Shaping a nanobody against a GIY-YIG nuclease family protein

Our starting design is a nanobody that rests its CDR2 and CDR3 loops against helices and neighbouring strands of the target, a GIY-YIG nuclease family protein from Bacillales. All structures and effects on binding here come from modelling, and none has been tested experimentally.

The target sequence: MREIDLLSFLDLFSSKVKGSLFLRGMKTNIETLRMDNSFIEEIKNECGIYYFIQDEQIVYVGRALPSVGLKSRILNQINAFGDTKWDTVINDNKTEIGVIIFEDFDQWYFISALEHFLIEKLERPIFNKRC

The starting nanobody: QVQLVESGGGLVQAGGSLRLSCAASGLTVSTYTMGWFRQAPGKEREFVAAINNFGYTGYADSVKGRFTISRDNSKNTQYLQMNSLKPEDTAVYYCAARDGILLRDEGRYDYWGQGTQVTVSS

Predicted structure:
Amino acid sequence: MREIDLLSFLDLFSSKVKGSLFLRGMKTNIETLRMDNSFIEEIKNECGIYYFIQDEQIVYVGRALPSVGLKSRILNQINAFGDTKWDTVINDNKTEIGVIIFEDFDQWYFISALEHFLIEKLERPIFNKRC
Amino acid sequence: QVQLVESGGGLVQAGGSLRLSCAASGLTVSTYTMGWFRQAPGKEREFVAAINNFGYTGYADSVKGRFTISRDNSKNTQYLQMNSLKPEDTAVYYCAARDGILLRDEGRYDYWGQGTQVTVSS
């Protein structure tokens, strides 16, 4: 399933929440991320959802709670070792990384629910089969 | 100062087409979520269409397949192409803008135009 599907499911999730969700989105790719710190600096104090896109397909969805943060989670994923299939994702310079930032700290309780909702609606991306 | 100015409204026969424009100043349309809402007499204002900074578009069910939202970043302008118009589409159409990526939550739109009248005669 593609990024446009994720965005549509985000809209659907938001429709099930009483009140407004305060979500911001950003996107980069592996090549840009390795050449320029601006993306990492923008998210260094942020929490929410992150996702990886390879060949126009969402291959992984993860979460970063306020206690850990998006920067730490993403750096851990792109520096992971010991899975030869995951290495094909993070060694592809065109692999994209998107984030959905929860701008209202009081809404952090929804982060794990949104992650699970997206994984189910996206029909369990290839690297989420065990979540 | 953010200003949104709608144009392109008017009177059109059922089955006809109109293209609405929303020229923006004080914000960049490519970095905002840009939307269209409408209000018919005696009714609540309703979501019509929006496009976010990722280029993701959403439409109300009543207009899906007939209306197309787009933007021209070089002119800092968004557009609503309205085809196969029906008398039920008669309303004041408002351009609106918000930060963030969600499309439908009217209460999160911080900037609004003055509206343009669209009248579809049978």
């Amino acid at each position: 399933m593609r990024e446009i599907d994720l965005l549509s499911f985000l809209d659907l999730f938001s429709s099930k929440v009483k009140g407004s969700l305060f979500l911001r989105g950003m996107k980069t790719n592996i090549e840009t991320l390795r050449m320029d710190n601006s993306f990492i600096e923008e998210i260094k104090n942020e929490c929410g959802i992150y996702y990886f896109i390879q060949d126009e397909q969402i291959v992984y969805v993860g979460r970063a709670l306020p206690s850990v943060g998006l920067k730490s989670r993403i750096l851990n994923q792109i520096n992971a070792f010991g899975d030869t299939k995951w290495d094909t994702v993070i060694n592809d310079n065109k692999t994209e990384i998107g984030v959905i930032i929860f701008e209202d700290f009081d809404q952090w309780y929804f982060i794990s629910a949104l992650e699970h909702f997206l994984i189910e609606k996206l029909e369990r991306p290839i690297f989420n089969k065990r979540c | 100062q953010v200003q949104l100015v709608e144009s392109g409204g008017g009177l059109v026969q059922a089955g006809g087409s109109l293209r609405l424009s929303c020229a923006a100043s004080g914000l960049t349309v490519s970095t905002y979520t840009m939307g269209w809402f409408r209000q018919a007499p005696g009714k609540e204002r309703e979501f019509v269409a929006a496009i976010n900074n990722f280029g993701y578009t959403g439409y109300a069910d009543s207009v899906k397949g007939r209306f197309t939202i787009s933007r021209d970043n070089s002119k800092n302008t968004q557009y609503l192409q309205m085809n196969s118009l029906k008398p039920e589409d008669t309303a004041v159409y408002y351009c609106a803008a918000r930060d963030g990526i969600l499309l439908r939550d009217e209460g999160r739109y911080d900037y609004w135009g003055q509206g343009t009248q669209v009248t579809v005669s049978s």

We number sequentially along each chain, without an antibody scheme. In CDR2, Phe54 covers the target's Leu7, Gly25 and Met26, while Tyr56 lies against its helical Ile4, Leu7 and Ser8. In CDR3, Ile101 forms a backbone hydrogen bond with the target's strand at Leu23, and Leu102 nestles among target Leu10, Ser14 and Leu23. The binder's Asp105 and Arg108 reach the target loop around Ser20. Each trial edits the best design so far, which we call the template.

We begin with Y56L + D105E, and predicted affinity is lower. The model cannot place this variant reliably. Leucine offers the target helix less surface than tyrosine, and the longer glutamate may miss the hydrogen bond to target Ser20; either could matter.

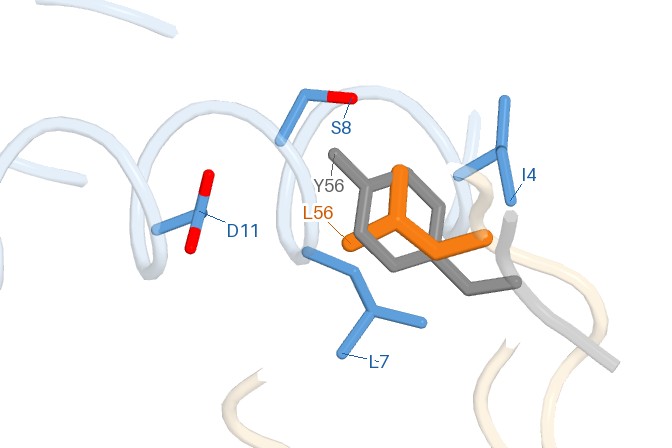
Y56L beside target Ile4, Leu7, Ser8 and Asp11, with the old side chain gray, the new one orange and target residues blue. These views use one predicted model apiece and draw its polar contacts as dashes; the discussion ignores those that don't recur across predictions.

G100N + L102V + D105E gives a much poorer predicted binder, again with an uncertain pose. Valine may be too short to reach target Leu10 and Leu23 as Leu102 does, and asparagine adds bulk where the binder's Gly100 only grazes Leu23.

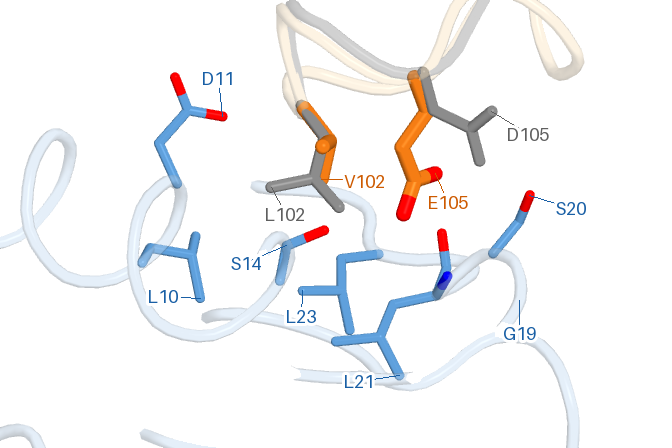
L102V and D105E, laid onto the template's pose, near target Leu10, Ser14, Ser20 and Leu23.

With I101F + D105S, predicted affinity is far lower. No dependable pose emerges. Ile101 fits among target Leu10, Leu23, Arg24, Gly25 and Ile100, where a rigid ring might disturb the backbone pairing, but the altered partner for Ser20 is also a suspect.

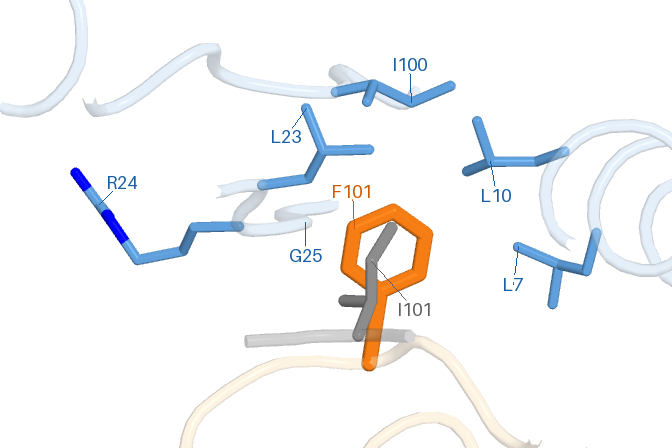
I101F among target Leu10, Leu23, Arg24, Gly25 and Ile100.

Next comes T57R + D99R + R108T, a much better predicted binder. Thr108 keeps the contact with target Phe22 and gives up Ser20, while neither new arginine steadily touches the target. Elsewhere, the binder's Phe54 reaches Glu3, and its Arg104 forms a salt bridge with Asp11. Added positive charge may suit this acidic helix, but the contacts don't single out an edit. All three enter the template, in which Tyr56 also touches Asp11.

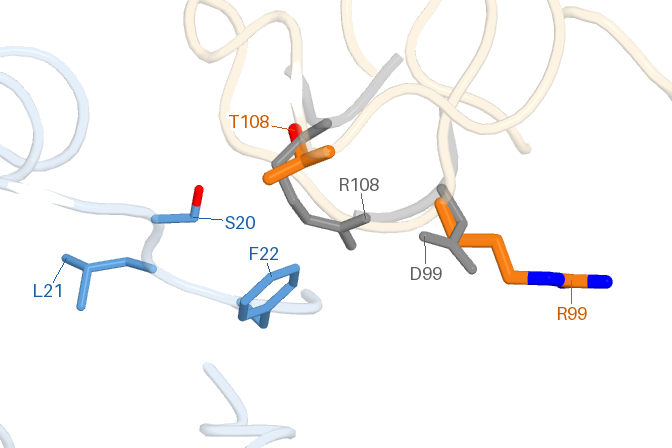
R108T and D99R with target Ser20, Leu21 and Phe22.

N53Y + Y56M lowers predicted affinity. Tyr53 gains a hydrogen bond to the backbone of target Gly25, which asparagine only brushed. However, Met56 lacks the tyrosine's contact with Asp11, and the binder's Ile101 shifts toward target Leu7, away from Arg24, Gly25 and Ile100. These losses may outweigh the new bond.

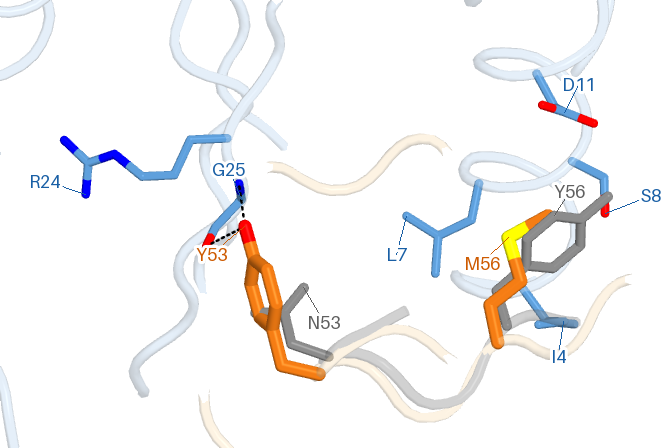
Y56M and N53Y near target Ile4, Leu7, Ser8, Asp11 and Gly25.

For L102F + R104S + D105S, predicted affinity is much lower. The variant's placement is doubtful. Serine cannot reproduce the salt bridge to target Asp11, and phenylalanine may crowd the space Leu102 fills between target Leu10, Ser14, Leu21 and Leu23.

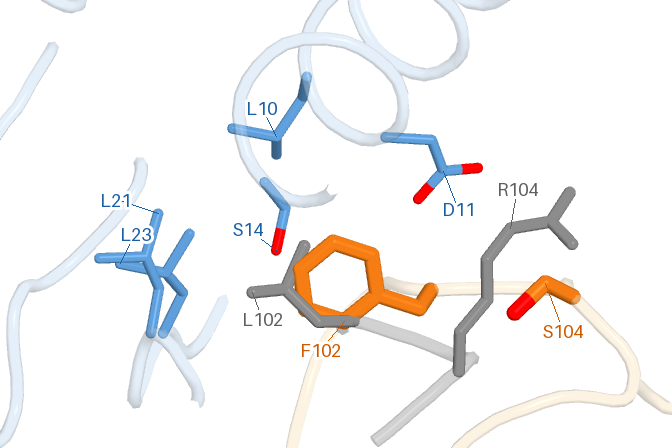
L102F and R104S with target Leu10, Asp11, Ser14, Leu21 and Leu23.

Y56K + R104D makes a far poorer predicted binder, with no trustworthy pose. The edits remove an aromatic ring from the target helix and put a negative charge where arginine paired with target Asp11, which would plausibly repel it.

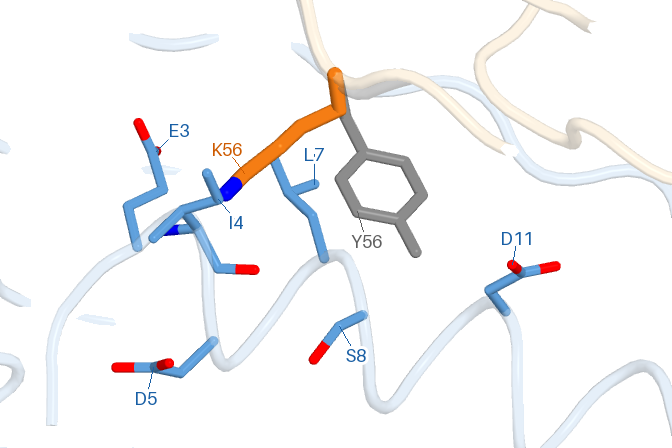
Y56K, laid onto the template's pose, beside target Ile4, Leu7, Ser8 and Asp11.

Now we try I101L + L103I, and predicted affinity is higher. Leu101 keeps the backbone bond to target Leu23, while trading its packing against that residue for contact with Leu10. Ile103 settles against Asp11, which leucine hardly reached, and the binder's Phe54 picks up Lys27. Both edits move a branch point without changing size, so the gain probably reflects shape. We carry both forward, and in this template Tyr56 hydrogen-bonds to Asp11.

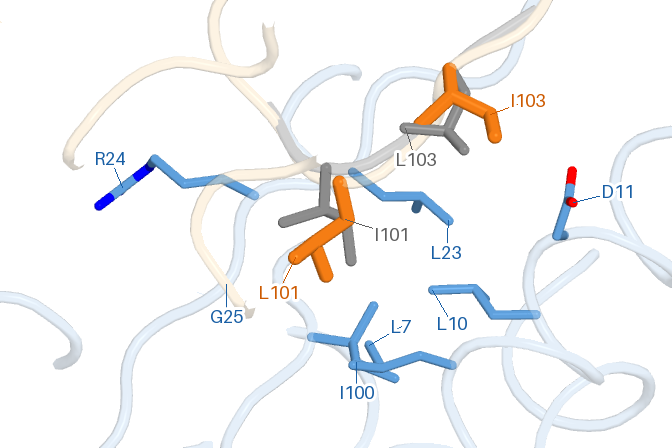
I101L and L103I with target Leu10, Asp11, Leu23, Arg24, Gly25 and Ile100.

G55V + R104N leaves predicted affinity far lower. Val55 finds no steady partner, where glycine skimmed target Ile4. Asn104 still touches Asp11 but cannot form a salt bridge, and the binder's Tyr56 loses its hold on Asp11 too. New CDR3 contacts with target Leu7 and Asp11 apparently don't compensate.

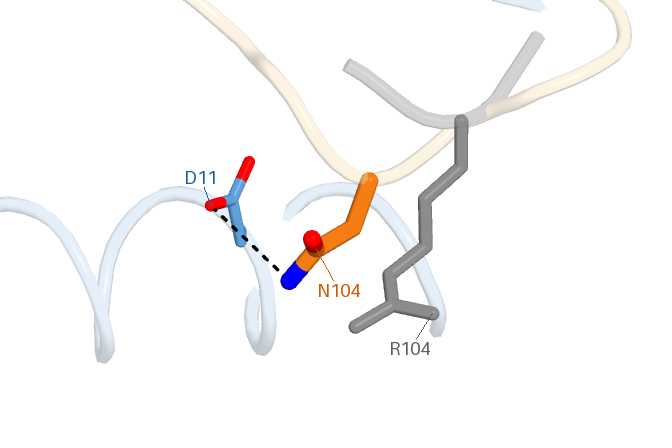
R104N beside target Asp11.

N53Y + Y56M + I103L is a much poorer predicted binder. Tyr53 again bonds to target Gly25, but Met56 reaches only Ile4 and Leu7, giving up Ser8 and Asp11. Leu103 also draws back from Asp11, so a looser grip on the helix is a likely cause.

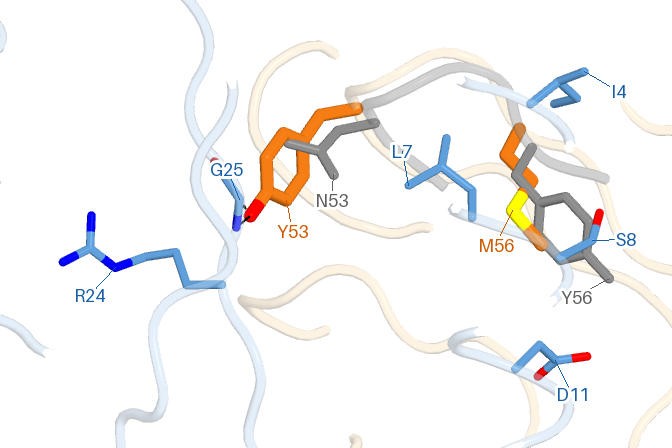
Y56M and N53Y with target Ile4, Leu7, Ser8, Asp11, Arg24 and Gly25.

After F54N + D105K, predicted affinity is much lower, and the model cannot settle on an interface. Phe54 spans target Glu3, Leu7, Gly25, Met26 and Lys27, a broad surface for a small amide to cover. Lysine also reverses the charge of the binder's partner for Ser20.

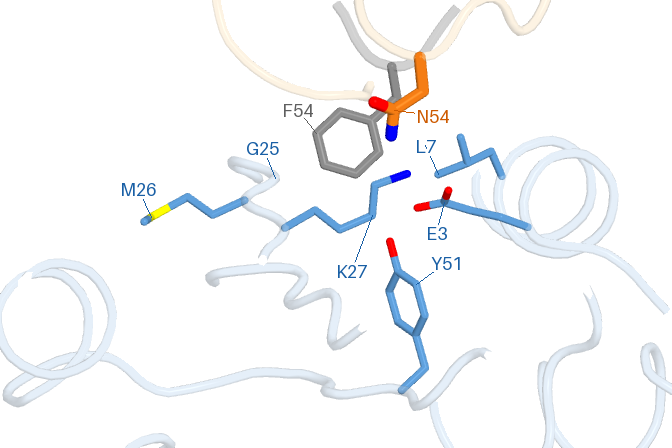
F54N near target Glu3, Leu7, Gly25, Met26 and Lys27.

N53Y on its own yields a better predicted binder. The tyrosine lies against target Gly25 and hydrogen-bonds to its backbone, which glycine's lack of a side chain leaves accessible. That seems worth the contacts lost between binder Phe54 and target Glu3, and between binder Leu101 and target Ile100. It also suggests that the accompanying edits, with Y56M common to both, caused the earlier setbacks. Tyr53 joins the template.

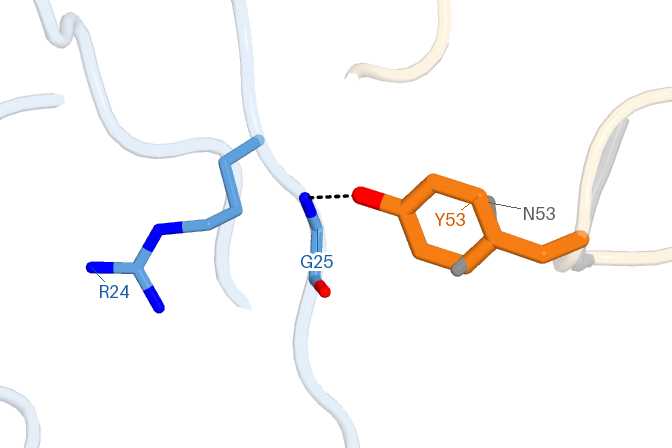
N53Y beside target Arg24 and Gly25.

With F54Y + R98K + L102A, predicted affinity is far lower. Tyr54 keeps the ring's contacts and adds a hydrogen bond to the target's Met26 backbone, while Lys98 loses only glancing contacts with Leu21 and Phe22. Ala102, though, abandons Leu10 and Leu23 and scarcely reaches Ser14 and Leu21. That lost hydrophobic packing is the likeliest explanation, although it isn't isolated.

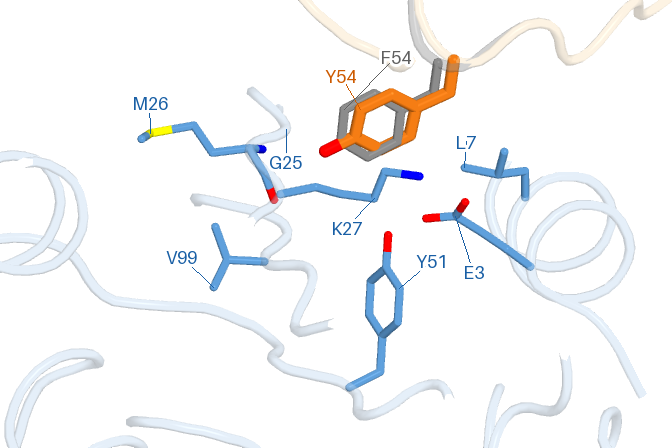
F54Y near target Leu7, Gly25, Met26 and Lys27.

F54G + G55L + R104Y produces a much poorer predicted binder. Its pose is unresolved, but we know what is removed: the ring over target Leu7 and Met26, a flexible glycine in CDR2, and the positive charge facing target Asp11.

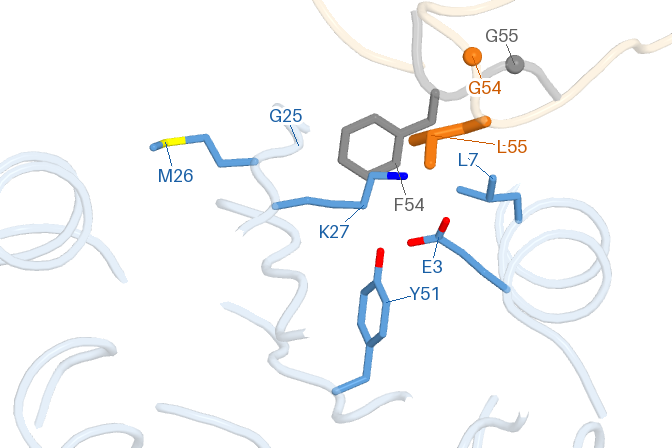
F54G and G55L, laid onto the template's pose, near target Leu7, Gly25, Met26 and Lys27.

Predicted affinity is also far lower for Y56N + L102K, which has no convincing placement. Asparagine probably covers too little of the helix, and lysine brings a charge among target Leu10, Leu21 and Leu23, where burying it would be costly.

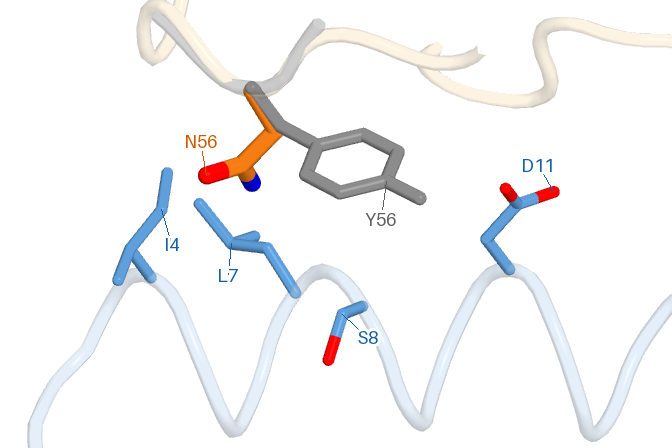
Y56N, laid onto the template's pose, beside target Ile4, Leu7, Ser8 and Asp11.

Y56G alone gives a far poorer predicted binder. Without the side chain that covers target Ile4, Leu7 and Ser8 and bonds to Asp11, the model finds no reliable pose. This isolates the position and supports Tyr56 as an anchor, though glycine may also loosen the loop.

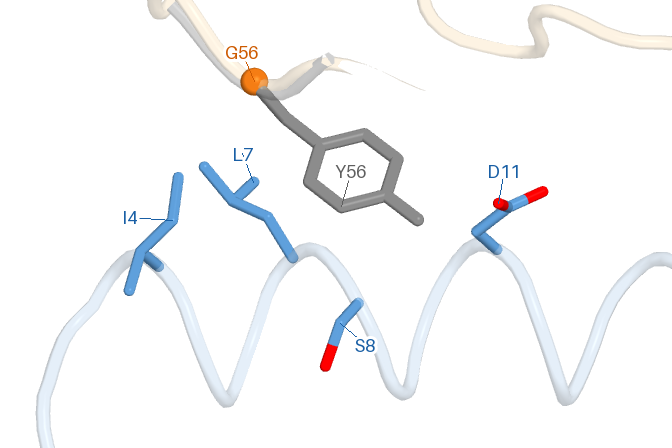
Y56G, laid onto the template's pose, beside target Ile4, Leu7, Ser8 and Asp11.

The best design overall carries N53Y + T57R + D99R + I101L + L103I + R108T. Its predicted affinity is much higher than the starting design's, and its interface is modelled with confidence.

Its sequence: QVQLVESGGGLVQAGGSLRLSCAASGLTVSTYTMGWFRQAPGKEREFVAAINYFGYRGYADSVKGRFTISRDNSKNTQYLQMNSLKPEDTAVYYCAARRGLLIRDEGTYDYWGQGTQVTVSS

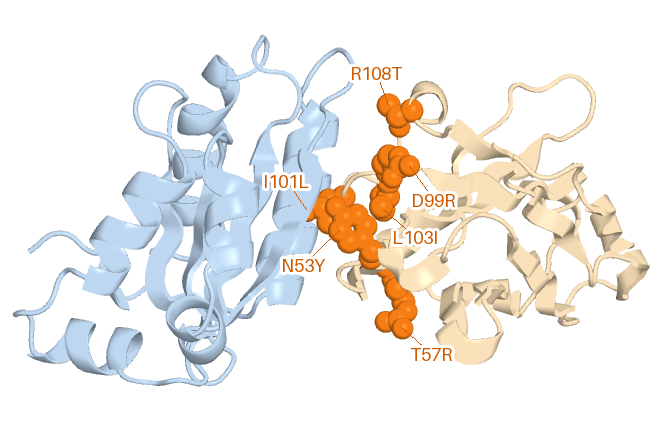
The final complex, with the target pale blue, the binder pale orange and side chains that differ from the start as orange spheres.

So what does this target want? The predictions favor an aromatic CDR2: Tyr53 bonding to the target's Gly25 backbone, Phe54 spanning Leu7 and Met26, and Tyr56 lying along the helix to Asp11. In CDR3 they favor leucines at 101 and 102 against the hydrophobic patch around target Leu10 and Leu23, with the backbone pairing to Leu23 intact. Ile103 and a positive Arg104 suit target Asp11, while Asp105 and Thr108 meet target Ser20 and Phe22. The arginines at binder positions 57 and 99 arrive with a large predicted gain, but their role is unclear.

The predictions argue against replacing Tyr56, stripping the ring from 54, resizing or charging 102, and removing the positive charge at 104. Bulk at 101 and changes at 105 also fare poorly. Most of these warnings rest on combined edits, so the evidence for individual residues is firmest for the tyrosines at 53 and 56.